Scientist: The target is the ribonuclease P protein component from Cellvibrionales.

Target sequence: MGGAILPDQRLRGHRRLHASDQFRQVFKNTEVRVAHPKYILLAKCNSVDYARLGIVVGKRHINKASARNVIKRLVRETFRKNIWSESFDVLFLVRSDLTGISKKELTELLEDGWKRLKNKCSKFGKVSG

Starting minibinder: MYKIKKFSFKHTDEKGEYTVNVRVKYRLDKNGNPEIVSAEVSLLDENGKLLKTKEAVMNGKDFDFDDDDPDLKLQADAVAALLEYELQ

Computed backbone of the complex, before any changes:
Amino acid sequence: MGGAILPDQRLRGHRRLHASDQFRQVFKNTEVRVAHPKYILLAKCNSVDYARLGIVVGKRHINKASARNVIKRLVRETFRKNIWSESFDVLFLVRSDLTGISKKELTELLEDGWKRLKNKCSKFGKVSG
Amino acid sequence: MYKIKKFSFKHTDEKGEYTVNVRVKYRLDKNGNPEIVSAEVSLLDENGKLLKTKEAVMNGKDFDFDDDDPDLKLQADAVAALLEYELQ
């Protein structure tokens, strides 16, 4: 039976983690971690059937709001374009200023991060299973 | 005037399971924004035995740990990001 699920999309946005308690749950119960000099990825299994993303871009690292929004948009775009076979809640945390590299370089950096995260998430599922 | 925020979480890697405790010392600047001063990271084994404690002062935008233990810096960076998110 195919049902219409479109009304709920107004409340969820783009598969985002919104509340700080969701962020705390991923942080406190991290199952998979990817480290890079410029960012950290944290992930934990969720009880929904799709991946969700929370983004923290601190003013300490990137002072201008417009620059932070550009970074957040690219992180979301590259995340959405990936195929996620496991259902994880993911946090992206900035560790350093990302405004000094081109959009192409940042895109490549993020795609590498998502690839590493997916690889680790796959191995975690096998160990837990 | 300094404030302390404490975080505690589990960390698992190829060497085992640890408890990570982080104490973040910070103050509010004249505009009410958080300014992180230092972080103390403690690692405990699964039995609660203290394995290591290190403290780093915030130097500009980065914690200045004396040793080259990237795991401690990673933990401090992650906690600082969460603290700043929660305090705006």
């Amino acid at each position: 039976m195919g049902g219409a699920i479109l009304p709920d999309q107004r409340l969820r946005g783009h598969r985002r983690l919104h509340a700080s308690d969701q962020f705390r749950q991923v942080f406190k119960n991290t199952e998979v971690r990817v480290a890079h000099p410029k960012y950290i990825l944290l992930a934990k299994c969720n009880s929904v059937d799709y991946a969700r993303l929370g983004i923290v871009v601190g003013k300490r690292h990137i002072n201008k709001a417009s620059a932070r929004n550009v970074i957040k948009r690219l992180v979301r775009e590259t995340f959405r374009k990936n195929i996620w076979s496991e259902s994880f809640d993911v946090l992206f945390l900035v560790r350093s200023d990302l405004t000094g590299i081109s959009k192409k370089e940042l895109t490549e950096l993020l795609e590498d991060g998502w690839k590493r995260l997916k690889n680790k998430c796959s191995k975690f599922g096998k160990v837990s299973g | 005037m300094y404030k302390i925020k404490k975080f505690s979480f589990k960390h698992t890697d190829e060497k085992g399971e640890y408890t990570v405790n982080v104490r973040v010392k910070y103050r509010l600047d004249k505009n009410g924004n958080p300014e992180i001063v230092s972080a103390e990271v403690s690692l405990l084994d699964e039995n609660g035995k203290l394995l290591k404690t290190k403290e780093a002062v915030m130097n500009g935008k980065d914690f200045d740990f004396d040793d080259d233990d990237p795991d401690l810096k990673l933990q401090a960076d992650a906690v600082a990001a969460l603290l700043e998110y929660e305090l705006q």

Every structure here, and every gain, loss or lack of change in binding, is computed rather than measured.

The first mutant is K61E/A81F. The binder's loop residue Lys61 makes a backbone hydrogen bond to target Arg60, and its helix residue Ala81 rests against target Leu93. Can I order it without losing binding?

Colleague: No, predicted binding drops sharply, and no reliable pose emerges. Phenylalanine may be too bulky beside Leu93, but the charge reversal could also be responsible.

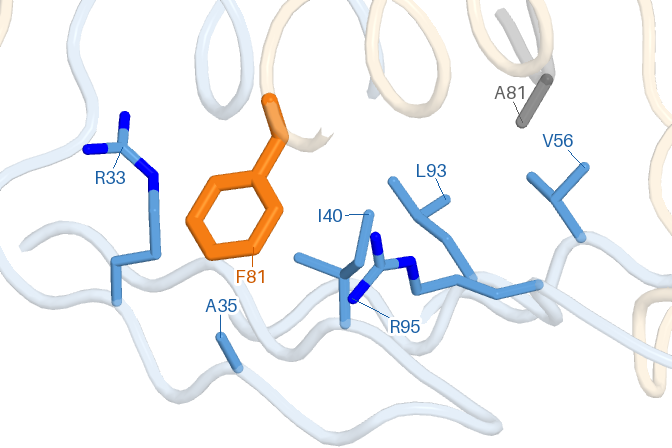
A81F laid onto the starting pose near target Ile40, Val56 and Leu93, with the old side chain gray, the new one orange and target residues blue. Dashes in these pictures mark polar contacts in a single prediction; the text follows the consensus of the predictions, so the two can differ.

Scientist: Ala78 and Leu82, on the binder's helix, both contact target Phe27. Any penalty from A78V/L82F?

Colleague: Yes, a heavy predicted penalty, with no trustworthy placement. Both side chains grow, so crowding around Phe27 is plausible.

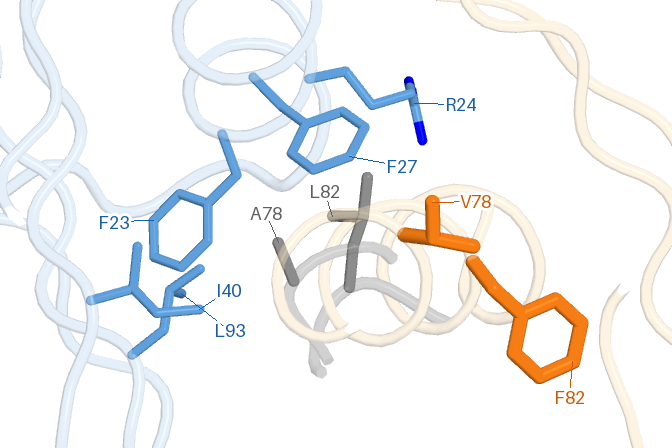
A78V/L82F laid onto the starting pose near target Phe23, Phe27 and Leu93.

Scientist: The binder's Val79 also leans on target Phe27. Which direction does binding move with V79F?

Colleague: Steeply downward in the prediction. The new ring still meets Phe27, and binder Lys61 gains contact with target Arg60, but binder Ala81 loses target Leu93. The extra bulk may shift the helix.

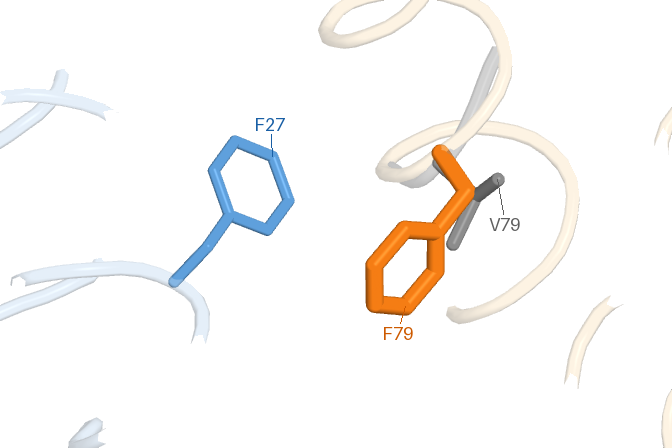
V79F beside target Phe27.

Scientist: K61R/D77Y changes Lys61 along with the binder's helix residue Asp77, which lies against target Arg95 in a salt bridge. Is binding enhanced?

Colleague: No, it is predicted to be greatly diminished, with no convincing pose. Tyrosine cannot replace that charge pair, though Arg61 may share the blame.

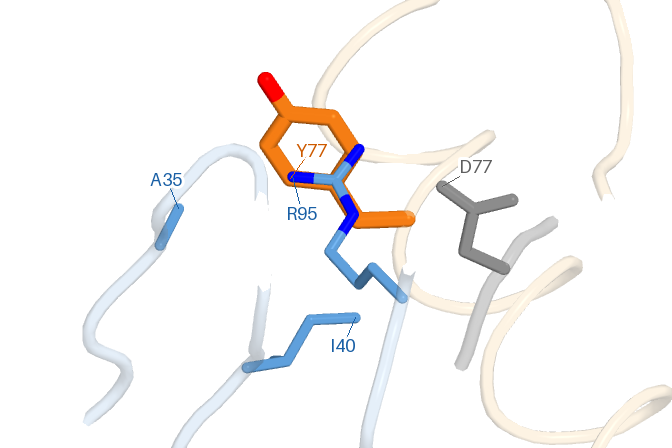
D77Y laid onto the starting pose near target Ala35, Ile40 and Arg95.

Scientist: Glu84, farther along the binder's helix, lies against target Arg60 and forms a salt bridge. Is E84M likely to hurt?

Colleague: Yes, badly, according to the prediction, and the pose becomes uncertain. Methionine offers similar length without charge, suggesting that the acid matters.

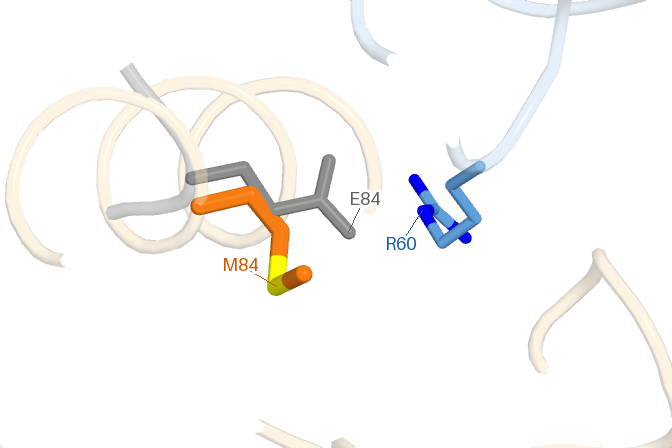
E84M near target Arg60.

Scientist: Back to the binder's Ala78, against target Phe27. Can I safely order A78V alone?

Colleague: No, expected binding falls a long way, again without a dependable pose. Two extra methyl groups suffice, perhaps because space is tight or because branched valine suits a helix less well.

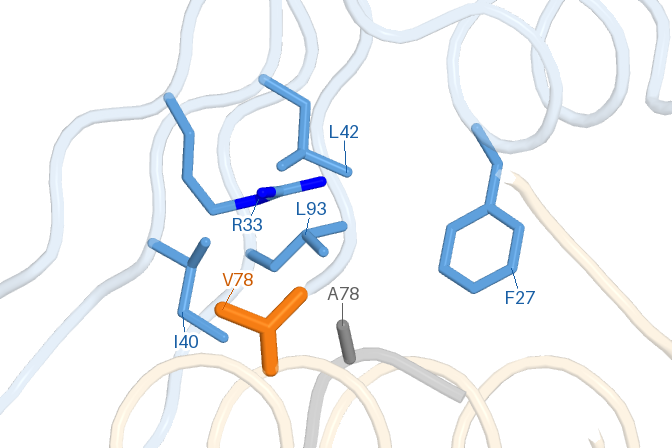
A78V laid onto the starting pose near target Phe27, Ile40 and Leu93.

Scientist: Any penalty from K61P, where the binder's backbone bonds to target Arg60?

Colleague: Yes, a large predicted one. The hydrogen bond survives, so the contacts don't explain it. Proline might restrict the loop, but every mutant at this position has fared poorly, and the cause is unclear.

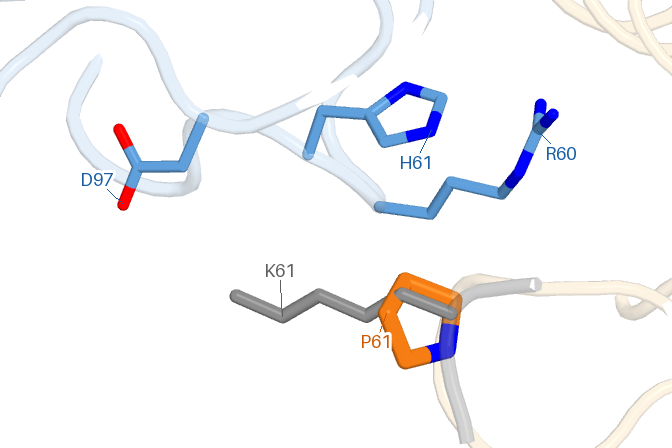
K61P near target Arg60 and His61.

Scientist: The binder's Phe7, on its first strand, has no steady target contact, while its Glu84 pairs with target Arg60. Which way does F7A/E84S move binding?

Colleague: Downward, by prediction. Ala7 only grazes target Phe27, and Ser84 makes no lasting contact. Losing the salt bridge fits the E84M result, although F7A may contribute.

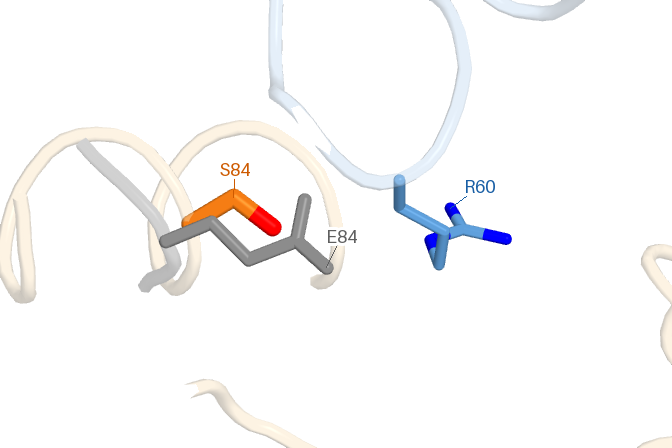
E84S near target Arg60.

Scientist: The binder's His11, on that strand, hydrogen-bonds to target Arg33. Its helix residue Leu74 contacts target Arg33, Ala35, Ile40 and Arg95. Does H11Q/L74E enhance binding?

Colleague: Yes, predicted binding improves, and this becomes the current lead. Gln11 only brushes Arg33 here. Glu74 no longer lies against Arg95, but keeps the other three contacts and adds a salt bridge to Arg33. An acid with a short nonpolar stem plausibly suits this partly charged patch, though neither mutation is isolated.

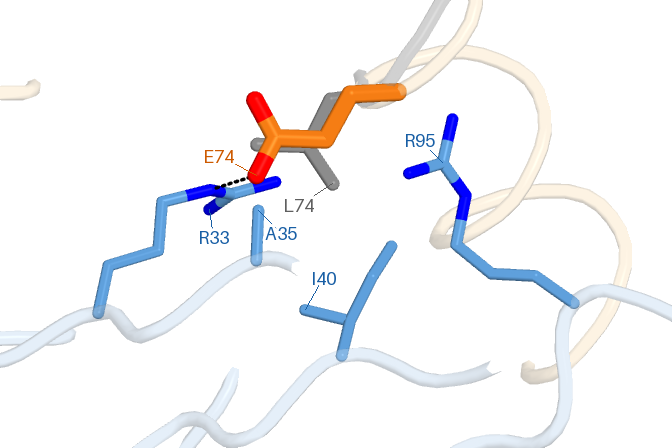
L74E among target Arg33, Ala35, Ile40 and Arg95.

Scientist: Gln88, at the binder's end, has no steady target contact. Would adding Q88L to the current lead hurt?

Colleague: Yes, it is expected to. Leu88 finds no partner either. Binder Ala78 loses target Phe27, binder Tyr85 loses target Ser20, and binder Lys5 leaves the like-charged target Arg24. Why the terminal change does this is unclear.

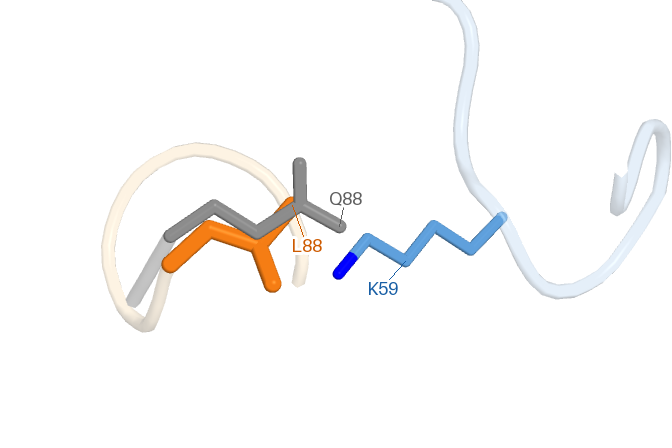
Q88L with target Lys59.

Scientist: Phe9, on the binder's first strand, sits against target Phe27 and Lys28. Can I order F9A without losing binding?

Colleague: Yes, predicted binding improves greatly, making H11Q/L74E/F9A the current lead. Ala9 keeps both contacts. Binder Leu82 gains target Phe23 and binder Glu86 gains target Ser20, while binder Ala78 slips away from Phe27. Removing the ring probably lets the target's helix settle closer.

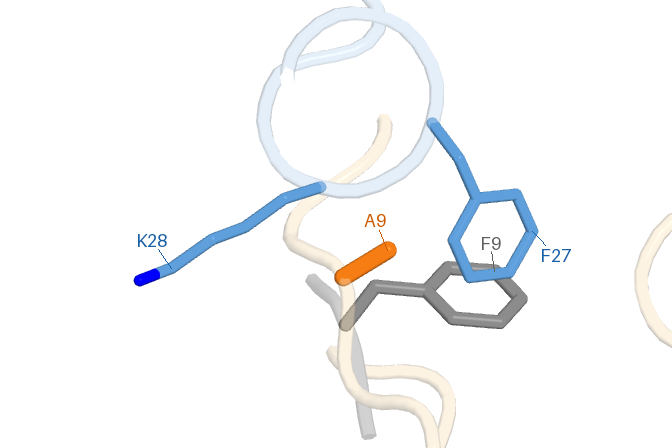
F9A beside target Phe27 and Lys28.

Scientist: The binder's Ala78 now only skims target Phe27, Ile40 and Leu93, while its Leu82 contacts target Phe23 and Phe27. Any penalty from A78I/L82Y?

Colleague: Yes, a severe one in the prediction. Ile78 presses against all three plus target Leu42, and Tyr82 trades Phe23 for target Arg24. The binder's strand rearranges: Phe7 moves from Arg24 to Phe27, Ala9 loses Phe27, and Lys10 gains a backbone bond to target Thr30. The added bulk may push the strand out of place.

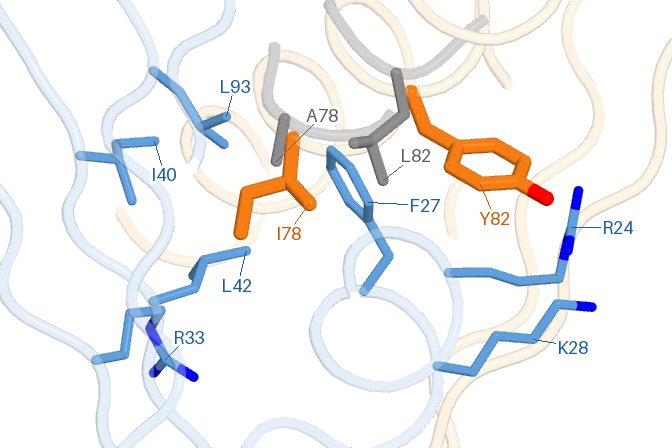
A78I/L82Y near target Arg24, Phe27, Ile40, Leu42 and Leu93.

Scientist: The binder's strand residue Thr12 lightly touches target Thr30 and Arg33. Where does T12I take binding?

Colleague: Nowhere; the prediction stays about flat, and the current lead stands. Ile12 just grazes Thr30 and target Glu31. Binder Lys6 gains a backbone hydrogen bond to target Arg24, while binder Gln11 loses Thr30. The position seems peripheral.

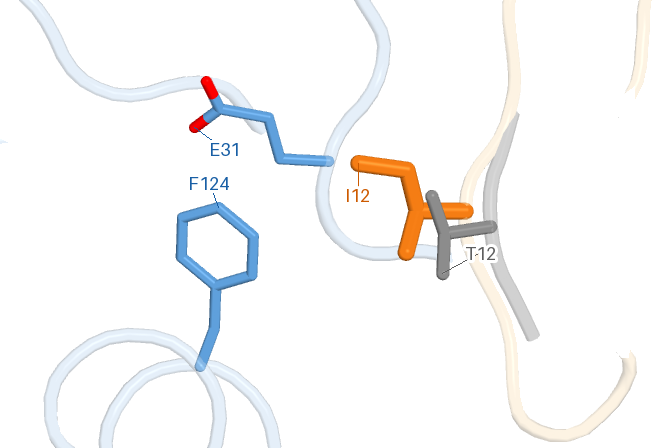
T12I near target Glu31 and Phe124.

Scientist: The binder's Asn33, on its third strand, has no regular target contact, and its Leu82 meets target Phe23 and Phe27. Is binding enhanced by N33D/L82Y?

Colleague: No, computed binding is much diminished. Asp33 forms a salt bridge with target Lys59, and Tyr82 adds target Arg24 to both phenylalanines. Yet binder Phe7 again loses Arg24, and binder Ala9 loses Phe27. That repetition points toward the tyrosine without proving it.

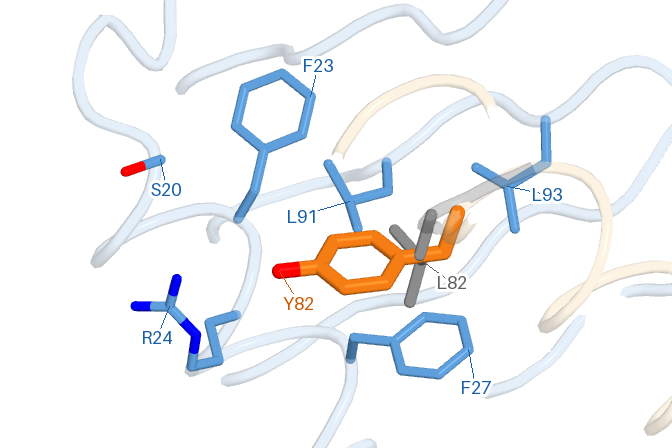
L82Y near target Phe23, Arg24 and Phe27.

Scientist: The binder's strand residue Ser8 brushes target Phe27 and Lys28, and its helix residue Ala80 brushes target Arg60. Is S8E/A80D likely to hurt?

Colleague: Yes, the predicted loss is large. Glu8 remains marginal. Asp80 forms a salt bridge with Arg60 and a hydrogen bond with target His61, but binder Glu84 loses its own bridge and shifts toward target Lys59. Binder Lys61 also loses packing against Arg60. The new acid may compete for an arginine already well paired, though S8E could matter too.

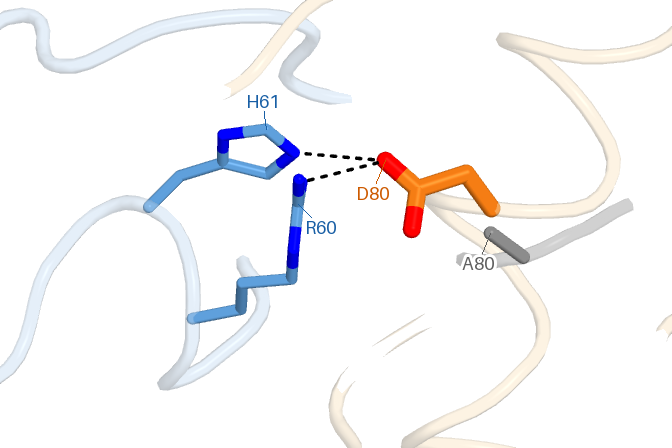
A80D beside target Arg60 and His61.

Scientist: K6P/L82Y changes the binder's strand residue Lys6, in faint contact with target Arg24, and its Leu82, against target Phe23 and Phe27. Is that safe to order?

Colleague: No, binding is expected to fall sharply. Pro6 makes no steady contact, and Tyr82 swaps Phe23 for Arg24. Binder Phe7 and Ala9 suffer the same losses as before, and binder Tyr85 loses its hydrogen bond to the backbone of target His18. Tyrosine is again suspect, but proline can also disrupt a strand.

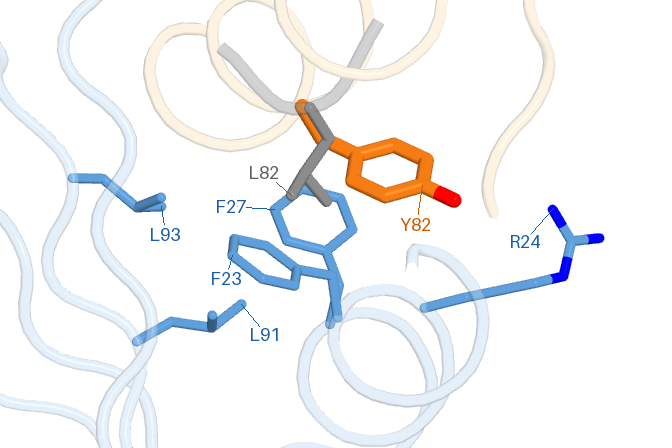
L82Y near target Phe23, Arg24, Phe27 and Leu93.

Scientist: The binder's loop residue Asp62 just reaches target His61 and Arg95. Any penalty from D62W?

Colleague: Yes, a predicted penalty. Trp62 only skims those two and target Ser96, although binder Ala78 regains target Phe27. Giving up negative charge near Arg95 for a ring with little to rest against is probably a poor exchange.

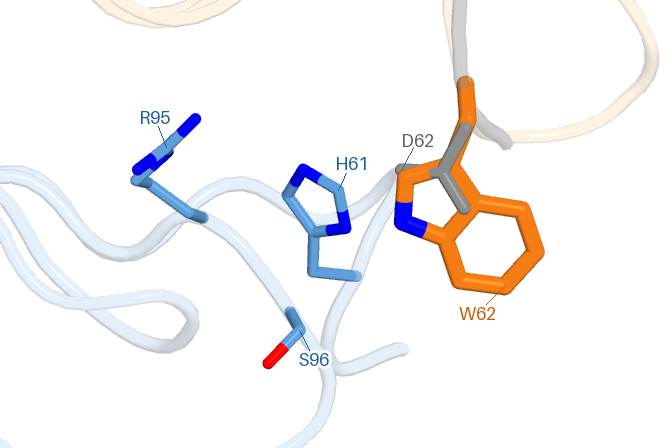
D62W near target His61, Arg95 and Ser96.

Scientist: Which design comes out best overall?

Colleague: F9A/H11Q/L74E, which has a confidently modelled interface and far better predicted binding than the start.

Final sequence: MYKIKKFSAKQTDEKGEYTVNVRVKYRLDKNGNPEIVSAEVSLLDENGKLLKTKEAVMNGKDFDFDDDDPDLKEQADAVAALLEYELQ

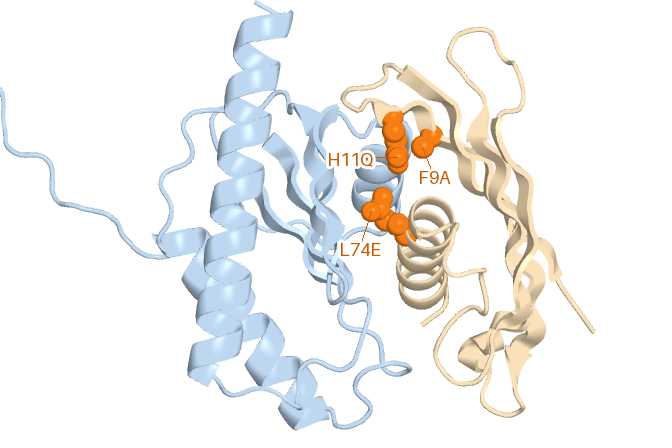
The final complex, with the target pale blue, the binder pale orange and the side chains of F9A/H11Q/L74E as orange spheres.

Scientist: What does this target want from a binder?

Colleague: The predictions favor a snug nonpolar center ringed by acids. On the binder's helix, Val79, Ala81 and Leu82 cover target Phe23, Phe27 and Leu93, while Tyr85 contacts target Ser20, Phe23 and Val56 and bonds to the His18 backbone. Binder Glu74, Asp77, Glu84 and Glu86 pair with target Arg33, Arg95, Arg60 and Arg24, respectively.

On the binder's first strand, they favor a small residue at 9, facing target Phe27 and Lys28. In the final model, binder Lys10 bonds backbone to backbone with Lys28, and binder Gln11 and Tyr18 hydrogen-bond to Arg33.

They argue against enlarging binder residues 78 or 79, removing the acid at 84, putting proline at 61, or placing large nonpolar residues at 62 or 88. Aromatics at 77, 81 or 82 and an acid at 80 also look unfavorable, though these appear only alongside other mutations. Extra contacts seem to count for little when they displace existing ones.